Target, an SH3b domain-containing protein from Lymnaeoidea: MWSYALISLVAVVNAALVKENIHGGECVCTNTAGVNARDAAGTSSHVTEVLASGTCAKINGGILTADGYTWYQLQYAGKLIWVAGNYLDVHDQQSCSGQCPAASRAMACALLEKANAGVLSLARVHPSGVQDNAFAYNNIRDMCNGLKASRSHYSCSTCPTGTPGGTVCLTHDLLAYLTALVSKGHVIVNELAGACHTCGSRHYNGQAVDLHNDARSTEYLQTCTAMHGWGQNEGDHIHCQFYD

Starting design, a 76-residue minibinder: MLSVENLKLAEELLKKAKKYYKEGKAEELYKVLQEFSKIDTSKFSEEQLKKYELYKEVAKAYMLIYEIEQKFKKKK

Co-folded model of the target and the binder:
Amino acid sequence: MWSYALISLVAVVNAALVKENIHGGECVCTNTAGVNARDAAGTSSHVTEVLASGTCAKINGGILTADGYTWYQLQYAGKLIWVAGNYLDVHDQQSCSGQCPAASRAMACALLEKANAGVLSLARVHPSGVQDNAFAYNNIRDMCNGLKASRSHYSCSTCPTGTPGGTVCLTHDLLAYLTALVSKGHVIVNELAGACHTCGSRHYNGQAVDLHNDARSTEYLQTCTAMHGWGQNEGDHIHCQFYD
Amino acid sequence: MLSVENLKLAEELLKKAKKYYKEGKAEELYKVLQEFSKIDTSKFSEEQLKKYELYKEVAKAYMLIYEIEQKFKKKK
Repeated sequence: MWSYALISLVAVVNAALVKENIHGGECVCTNTAGVNARDAAGTSSHVTEVLASGTCAKINGGILTADGYTWYQLQYAGKLIWVAGNYLDVHDQQSCSGQCPAASRAMACALLEKANAGVLSLARVHPSGVQDNAFAYNNIRDMCNGLKASRSHYSCSTCPTGTPGGTVCLTHDLLAYLTALVSKGHVIVNELAGACHTCGSRHYNGQAVDLHNDARSTEYLQTCTAMHGWGQNEGDHIHCQFYD
Repeated sequence: MLSVENLKLAEELLKKAKKYYKEGKAEELYKVLQEFSKIDTSKFSEEQLKKYELYKEVAKAYMLIYEIEQKFKKKK
């Protein structure tokens, strides 16, 4: 009787995980915070990572019962993990396609290393003064740590309906561009996925960067074009965006 | 006239560098980087030299990015 009510909640409700319906390749996401990812089935197995709510991964096909749980083997971040099934719901495949590529993570970690060494400056503020997790520094840090970059969520003059919030992968071409610039000298990054832009901005797609305007500004624009981006001097900063 | 042709060669080398990087062809990418040193820049104007250096540096960046990716894979 009530099975049809779950379909009417398409944006929220997902199918319960039932082992008899699992054949491998299904997308599942954690339904609560603090979910242990383990190297084997069982509550005594080593915890390799603690997963946040809404963490998605594809089922690899391993299923075991142990310690009162059904454990599922998942493909997560290039490795296999085991998670108790009561903390997982089935989601559509689109939910699992949001994992950031390993190449993008590799570049984010290299950029974070440069930032911590003082050869790259990543902003820790927004011009608005709003405090959130979407500062340029936090975007790069989180990408390196296997998380998506946060986007700001507040109303502002260029997006009165509110910036999107949520998360996004910083794209390969954007990160390659920053890597190329940093290899030649100091760069100051004002914004990546955060802060106030137009509501449909490429910043919120993880495809754009605002750089502090300085003596290298012509080089920033020329490198942007040479790497197949589109750039513009916007007065107080240099904007470069990509389309991957 | 020769300088225009040589700058065009540098631009073509950059395109090859991006292509070989995307295809994962590290040996070919390395050879492309070596080809930049063979381009005669002695007749370049200041503007041509700036473009040549830009192309060479962007091509080198693709190799650097490849190396970052390989190091990351080995850490895993």

The site is mostly helical. It takes in target residues from Ala102 to Ala110, His172 to Lys184 and Thr218 to Met227, plus His228 in a loop. The binder lays its third helix across this surface, while Lys18 and Tyr21 of its first helix reach target His228 and His172, respectively.

All structures and binding effects here are computed, so however reasonable they look, none is a measurement. Each design is compared with the reference, meaning the best design so far, beginning with the starting sequence.

## Design 1: position 65

Changing binder Ile65 to Val gives a design that is predicted to bind far worse. Ile65 sits in helix 3, against target Met107, Ala176 and Thr179. Valine is also branched and hydrophobic but is one carbon shorter, and with it no reliable complex emerges. The likely reading is that this patch needs the full reach of isoleucine. The reference stays.

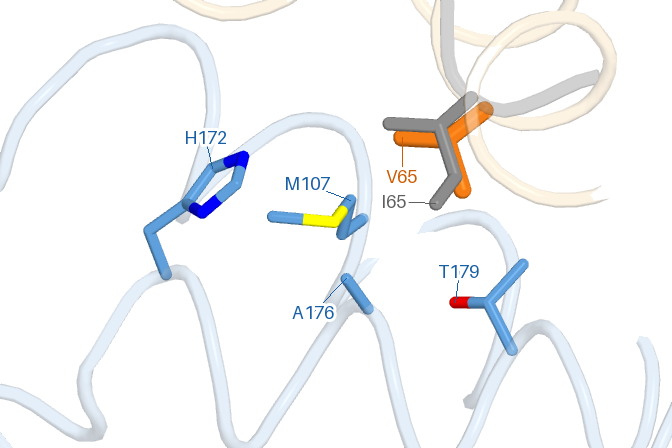
Ile65 to Val near target Met107, His172, Ala176 and Thr179, with the old side chain gray, the new one orange and target residues blue. Only one of the repeated predictions is pictured each time, with dashes for its possible hydrogen bonds; the text goes by what most predictions agree on, which may be fewer bonds.

## Design 2: positions 11 and 57

With Glu11 to Lys and Glu57 to Asn, the binder ranks far higher. Position 11, in helix 1, has no lasting contact with the target either way, and position 57, in helix 3, rests against target Lys184 both before and after. The contacts therefore don't explain the gain. The pair makes the binder more positive, which could matter, but neither substitution is tested alone. Both go into the new reference.

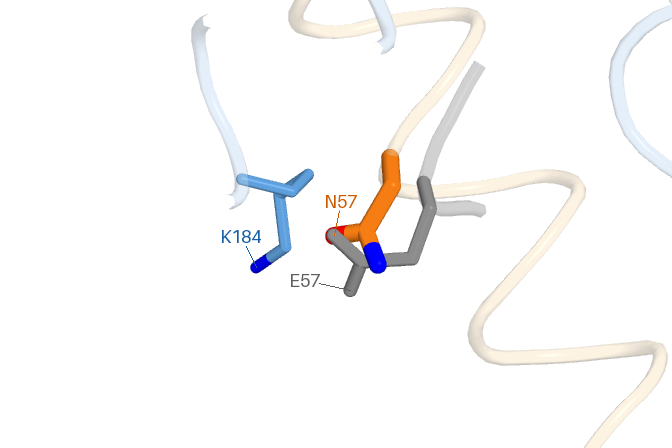
Glu57 to Asn beside target Lys184.

## Design 3: position 50

Lys50 to Phe is predicted to bind better. The lysine, in binder helix 3, has no settled contact with the target, whereas the phenylalanine lies against target Thr218, Glu219 and Gln222. Those residues are polar, but their side-chain carbons offer a surface that a flat ring can cover. That extension of the interface probably accounts for the gain, and Phe50 is carried forward.

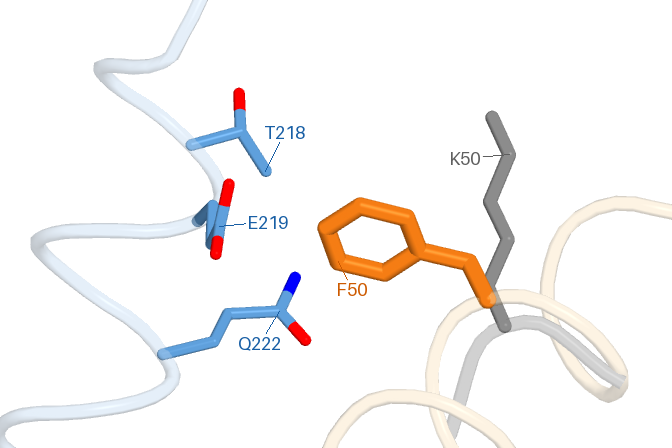
Lys50 to Phe with target Thr218, Glu219 and Gln222.

## Design 4: positions 57 and 65

Combining Asn57 to Trp with Ile65 to Val drops the design far lower in the ranking. There is no dependable binding arrangement in which to follow Asn57's contact with target Lys184, or Ile65's with target Met107, Ala176 and Thr179. Val65 already causes a large drop by itself in the starting design, so this says little about tryptophan at 57. Neither is kept.

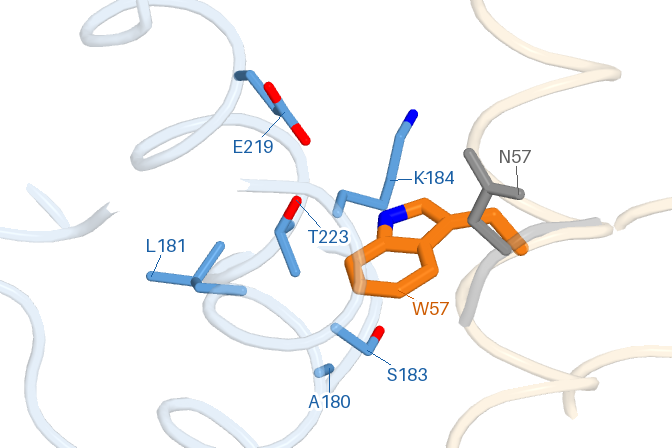
Asn57 to Trp among target Ala180, Leu181, Ser183, Lys184, Glu219 and Thr223.

## Design 5: positions 58 and 72

The design with Val58 to Asn and Phe72 to Trp is predicted to bind far worse. In the reference, binder Val58 meets target Met227, and binder Phe72 covers target Ala102, Arg105 and Ala106. The variant has no convincing placement on the target. Asparagine would put a polar amide against methionine, and tryptophan may be too large for the phenylalanine's space. Either or both could be responsible, and the reference is unchanged.

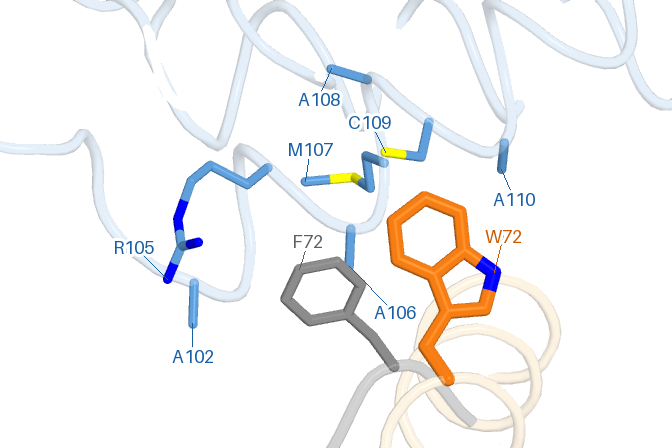
Phe72 to Trp, overlaid on the earlier design's pose, with target Ala102, Arg105 and Ala106 through Ala110.

## Design 6: positions 18 and 54

Lys18 to Arg together with Leu54 to Ile ranks higher. Binder Arg18 keeps the lysine's hydrogen bond and packing with target His228 and adds a salt bridge to target Asp173. Arginine's long side chain and broad charged tip suit it to serving both partners. In helix 3, Leu54 touches target Gln222 and Thr223, while Ile54 shifts to Glu219 and Gln222.

The salt bridge is an appealing explanation, though the two substitutions aren't separated. This design becomes the reference.

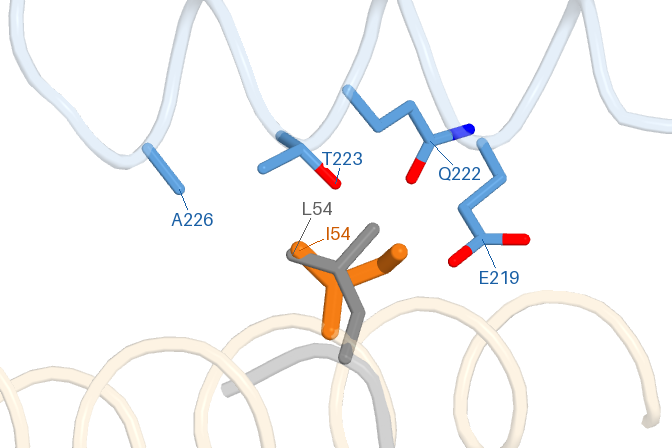
Leu54 to Ile next to target Glu219, Gln222, Thr223 and Ala226.

## Design 7: position 61

After Ala61 to Leu, the binder is predicted to bind far worse. Ala61 faces target Ala180, a pairing of methyl groups that lets two helices approach closely. With leucine the complex cannot be modelled with confidence, presumably because there is no room for the extra bulk. Ala61 stays.

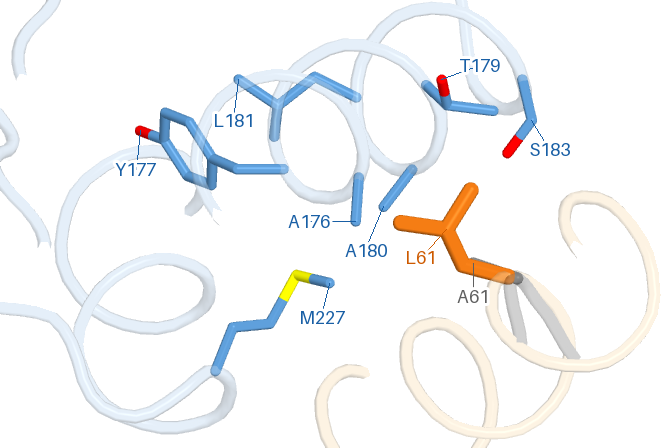
Ala61 to Leu, superimposed on the earlier design's pose, with target Ala176, Tyr177, Thr179, Ala180, Leu181, Ser183 and Met227.

## Design 8: positions 16 and 60

Lys16 to Leu plus Lys60 to Glu leaves the ranking about where it is. Binder position 16 stays out of regular contact with the target. Glu60, unlike the lysine it replaces, forms a salt bridge with target Lys184, and binder Asn57 gains a hydrogen bond to the same residue. These additions bring no evident benefit, and the pair is not adopted.

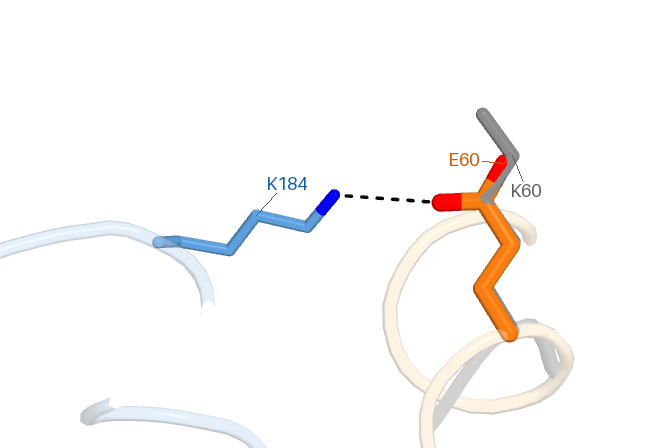
Lys60 to Glu near target Lys184.

## Design 9: positions 14 and 18

Substituting Leu14 to Tyr and Arg18 to Gln gives a binder that ranks lower. Leu14 only grazes target Ala226, while Tyr14 packs against it and hydrogen bonds to its backbone. Gln18 retains the interactions with target His228 but, being neutral, loses the salt bridge to target Asp173. That loss may outweigh what tyrosine adds, which would fit design 6, although tyrosine could carry a cost of its own. The reference keeps Leu14 and Arg18.

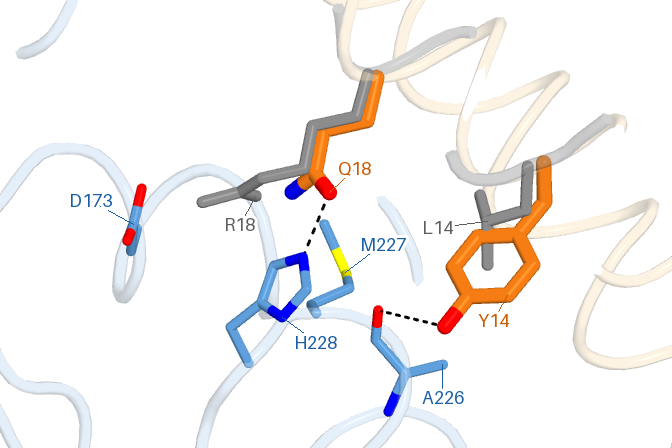
Arg18 to Gln and Leu14 to Tyr with target Asp173, Ala226, Met227 and His228.

## Design 10: positions 15 and 32

Lys15 to Asp with Val32 to Thr is predicted to bind about as well as the reference. Neither original residue engages the target consistently. Asp15, in helix 1, just brushes target His228, and Thr32, in helix 2, remains uninvolved. So little changes at the interface that a flat result makes sense, and the reference holds.

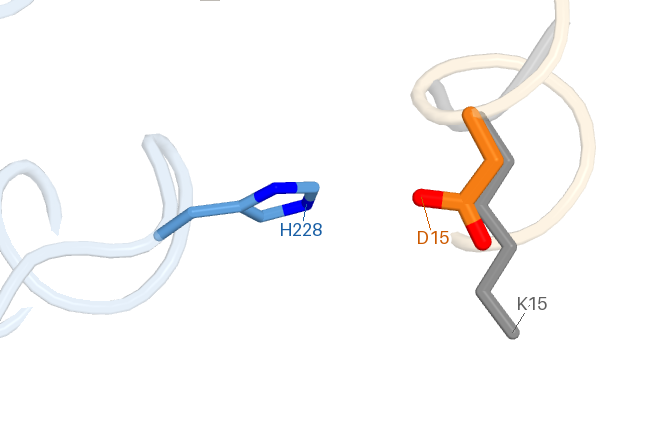
Lys15 to Asp near target His228.

## Design 11: position 51

With Lys51 to Leu, the design ranks roughly level. A glancing contact with target Gln222 becomes real packing. Binder Phe50 and Ile54 already lie against that glutamine, so further cover may have little to offer. Lys51 remains.

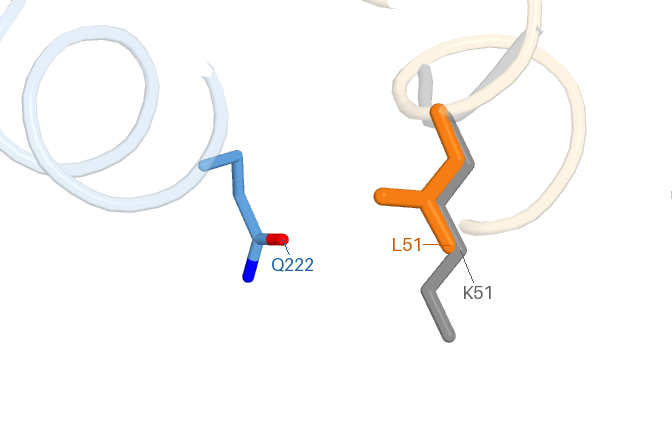
Lys51 to Leu beside target Gln222.

## Design 12: position 54

Ile54 to His is predicted to bind far worse. Binder Ile54 fits against target Glu219 and Gln222, and with histidine no trustworthy complex is found. Since leucine and isoleucine both support a complex, the position seems to want an aliphatic side chain despite its polar neighbors. A rigid, polar ring probably fits poorly. Ile54 is retained.

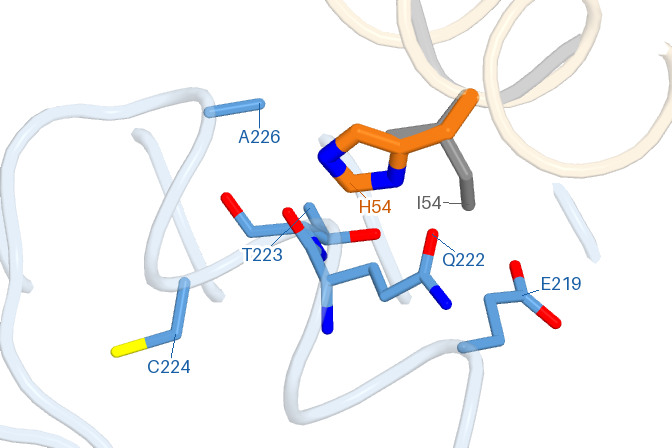
Ile54 to His, laid onto the earlier design's pose, with target Glu219, Gln222, Thr223, Cys224 and Ala226.

## Design 13: position 60

On its own, Lys60 to Glu makes essentially no difference to predicted binding. As in design 8, target Lys184 gains a salt bridge from binder Glu60 and a hydrogen bond from binder Asn57. That argues against Leu16 having masked a benefit. Perhaps these polar groups are about as well served by water as by each other. The reference keeps Lys60.

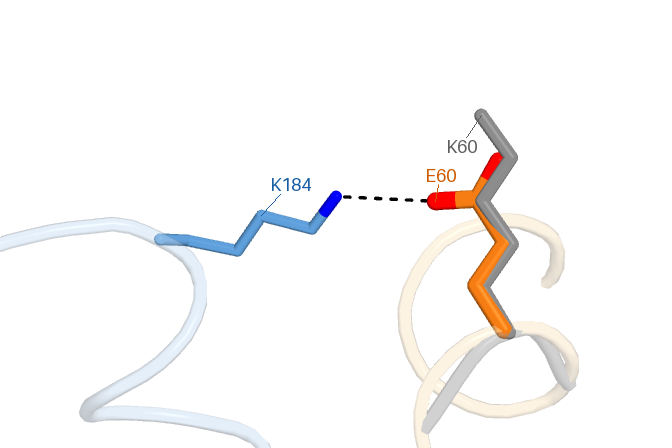
Lys60 to Glu alongside target Lys184.

## Design 14: positions 54 and 69

Pairing Ile54 to Arg with Glu69 to Thr ranks far lower. In the reference, Ile54 contacts target Glu219 and Gln222, and Glu69 contacts target Ala103. The variant yields no credible bound structure. Arginine might look like a partner for Glu219, but the drop agrees with the aliphatic preference suggested by His54. The shorter Thr69 may also contribute, and neither substitution is carried forward.

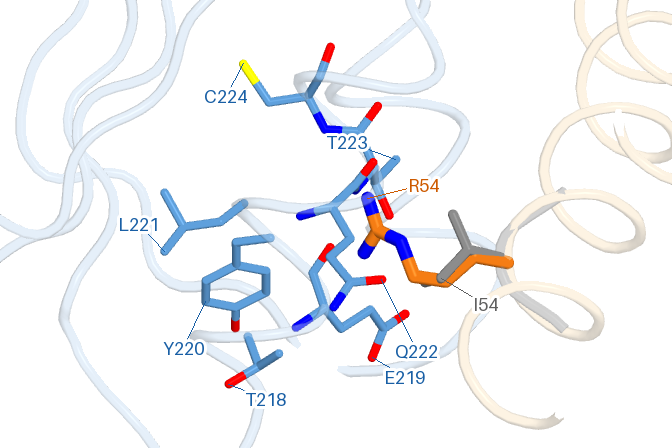
Ile54 to Arg, placed on the earlier design's pose, with target Thr218 through Cys224.

## Design 15: position 4

Val4 to Glu ranks about the same. The position lies near the start of binder helix 1, and neither side chain makes sustained contact with the target, which likely explains the indifference. The reference stands.

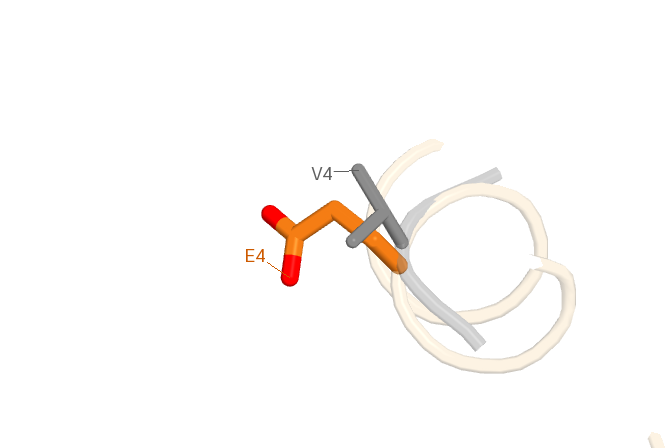
Val4 to Glu, with no target residue close enough to be drawn.

## What the predictions favor

The best overall is design 6, which carries Glu11 to Lys, Lys18 to Arg, Lys50 to Phe, Leu54 to Ile and Glu57 to Asn. It is predicted to bind far better than the start, with a confidently modelled interface.

Final sequence: MLSVENLKLAKELLKKARKYYKEGKAEELYKVLQEFSKIDTSKFSEEQLFKYEIYKNVAKAYMLIYEIEQKFKKKK

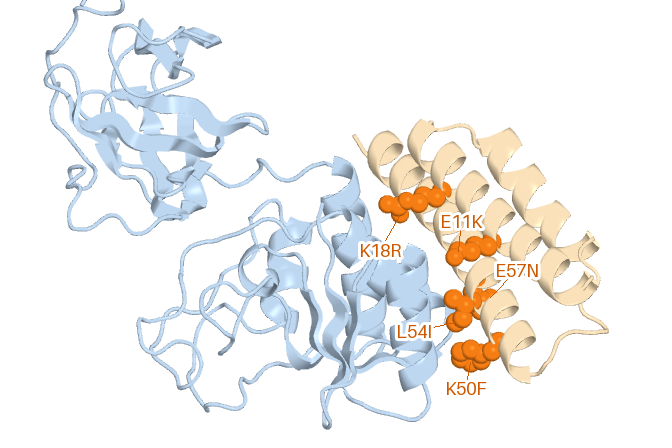
The final complex, with the target pale blue, the binder pale orange and side chains that differ from the start as orange spheres.

The predictions favor a closely fitted, largely hydrophobic face on binder helix 3. The clearest preferences are an aromatic ring at 50 over target Thr218, Glu219 and Gln222, an aliphatic residue at 54, a small residue at 61 opposite target Ala180, and isoleucine at 65. Binder Val58 and Tyr62 cover target Met227, while Leu64, Ile68, Glu69 and Phe72 continue the face, though none is tested singly. Asn57, beside target Lys184, is supported only together with Lys11.

On binder helix 1, the favored arrangement has Arg18 joining target Asp173 and His228, and Tyr21 hydrogen bonding to target His172. Binder Lys76 lies near the like-charged target Arg105, a possible liability that remains untested.

Extra contacts from binder positions 51 and 60 bring no clear predicted gain. The substitutions to avoid are those that enlarge 61, shorten 65 or put a bulky polar side chain at 54, and, more tentatively, those that remove the positive charge at 18.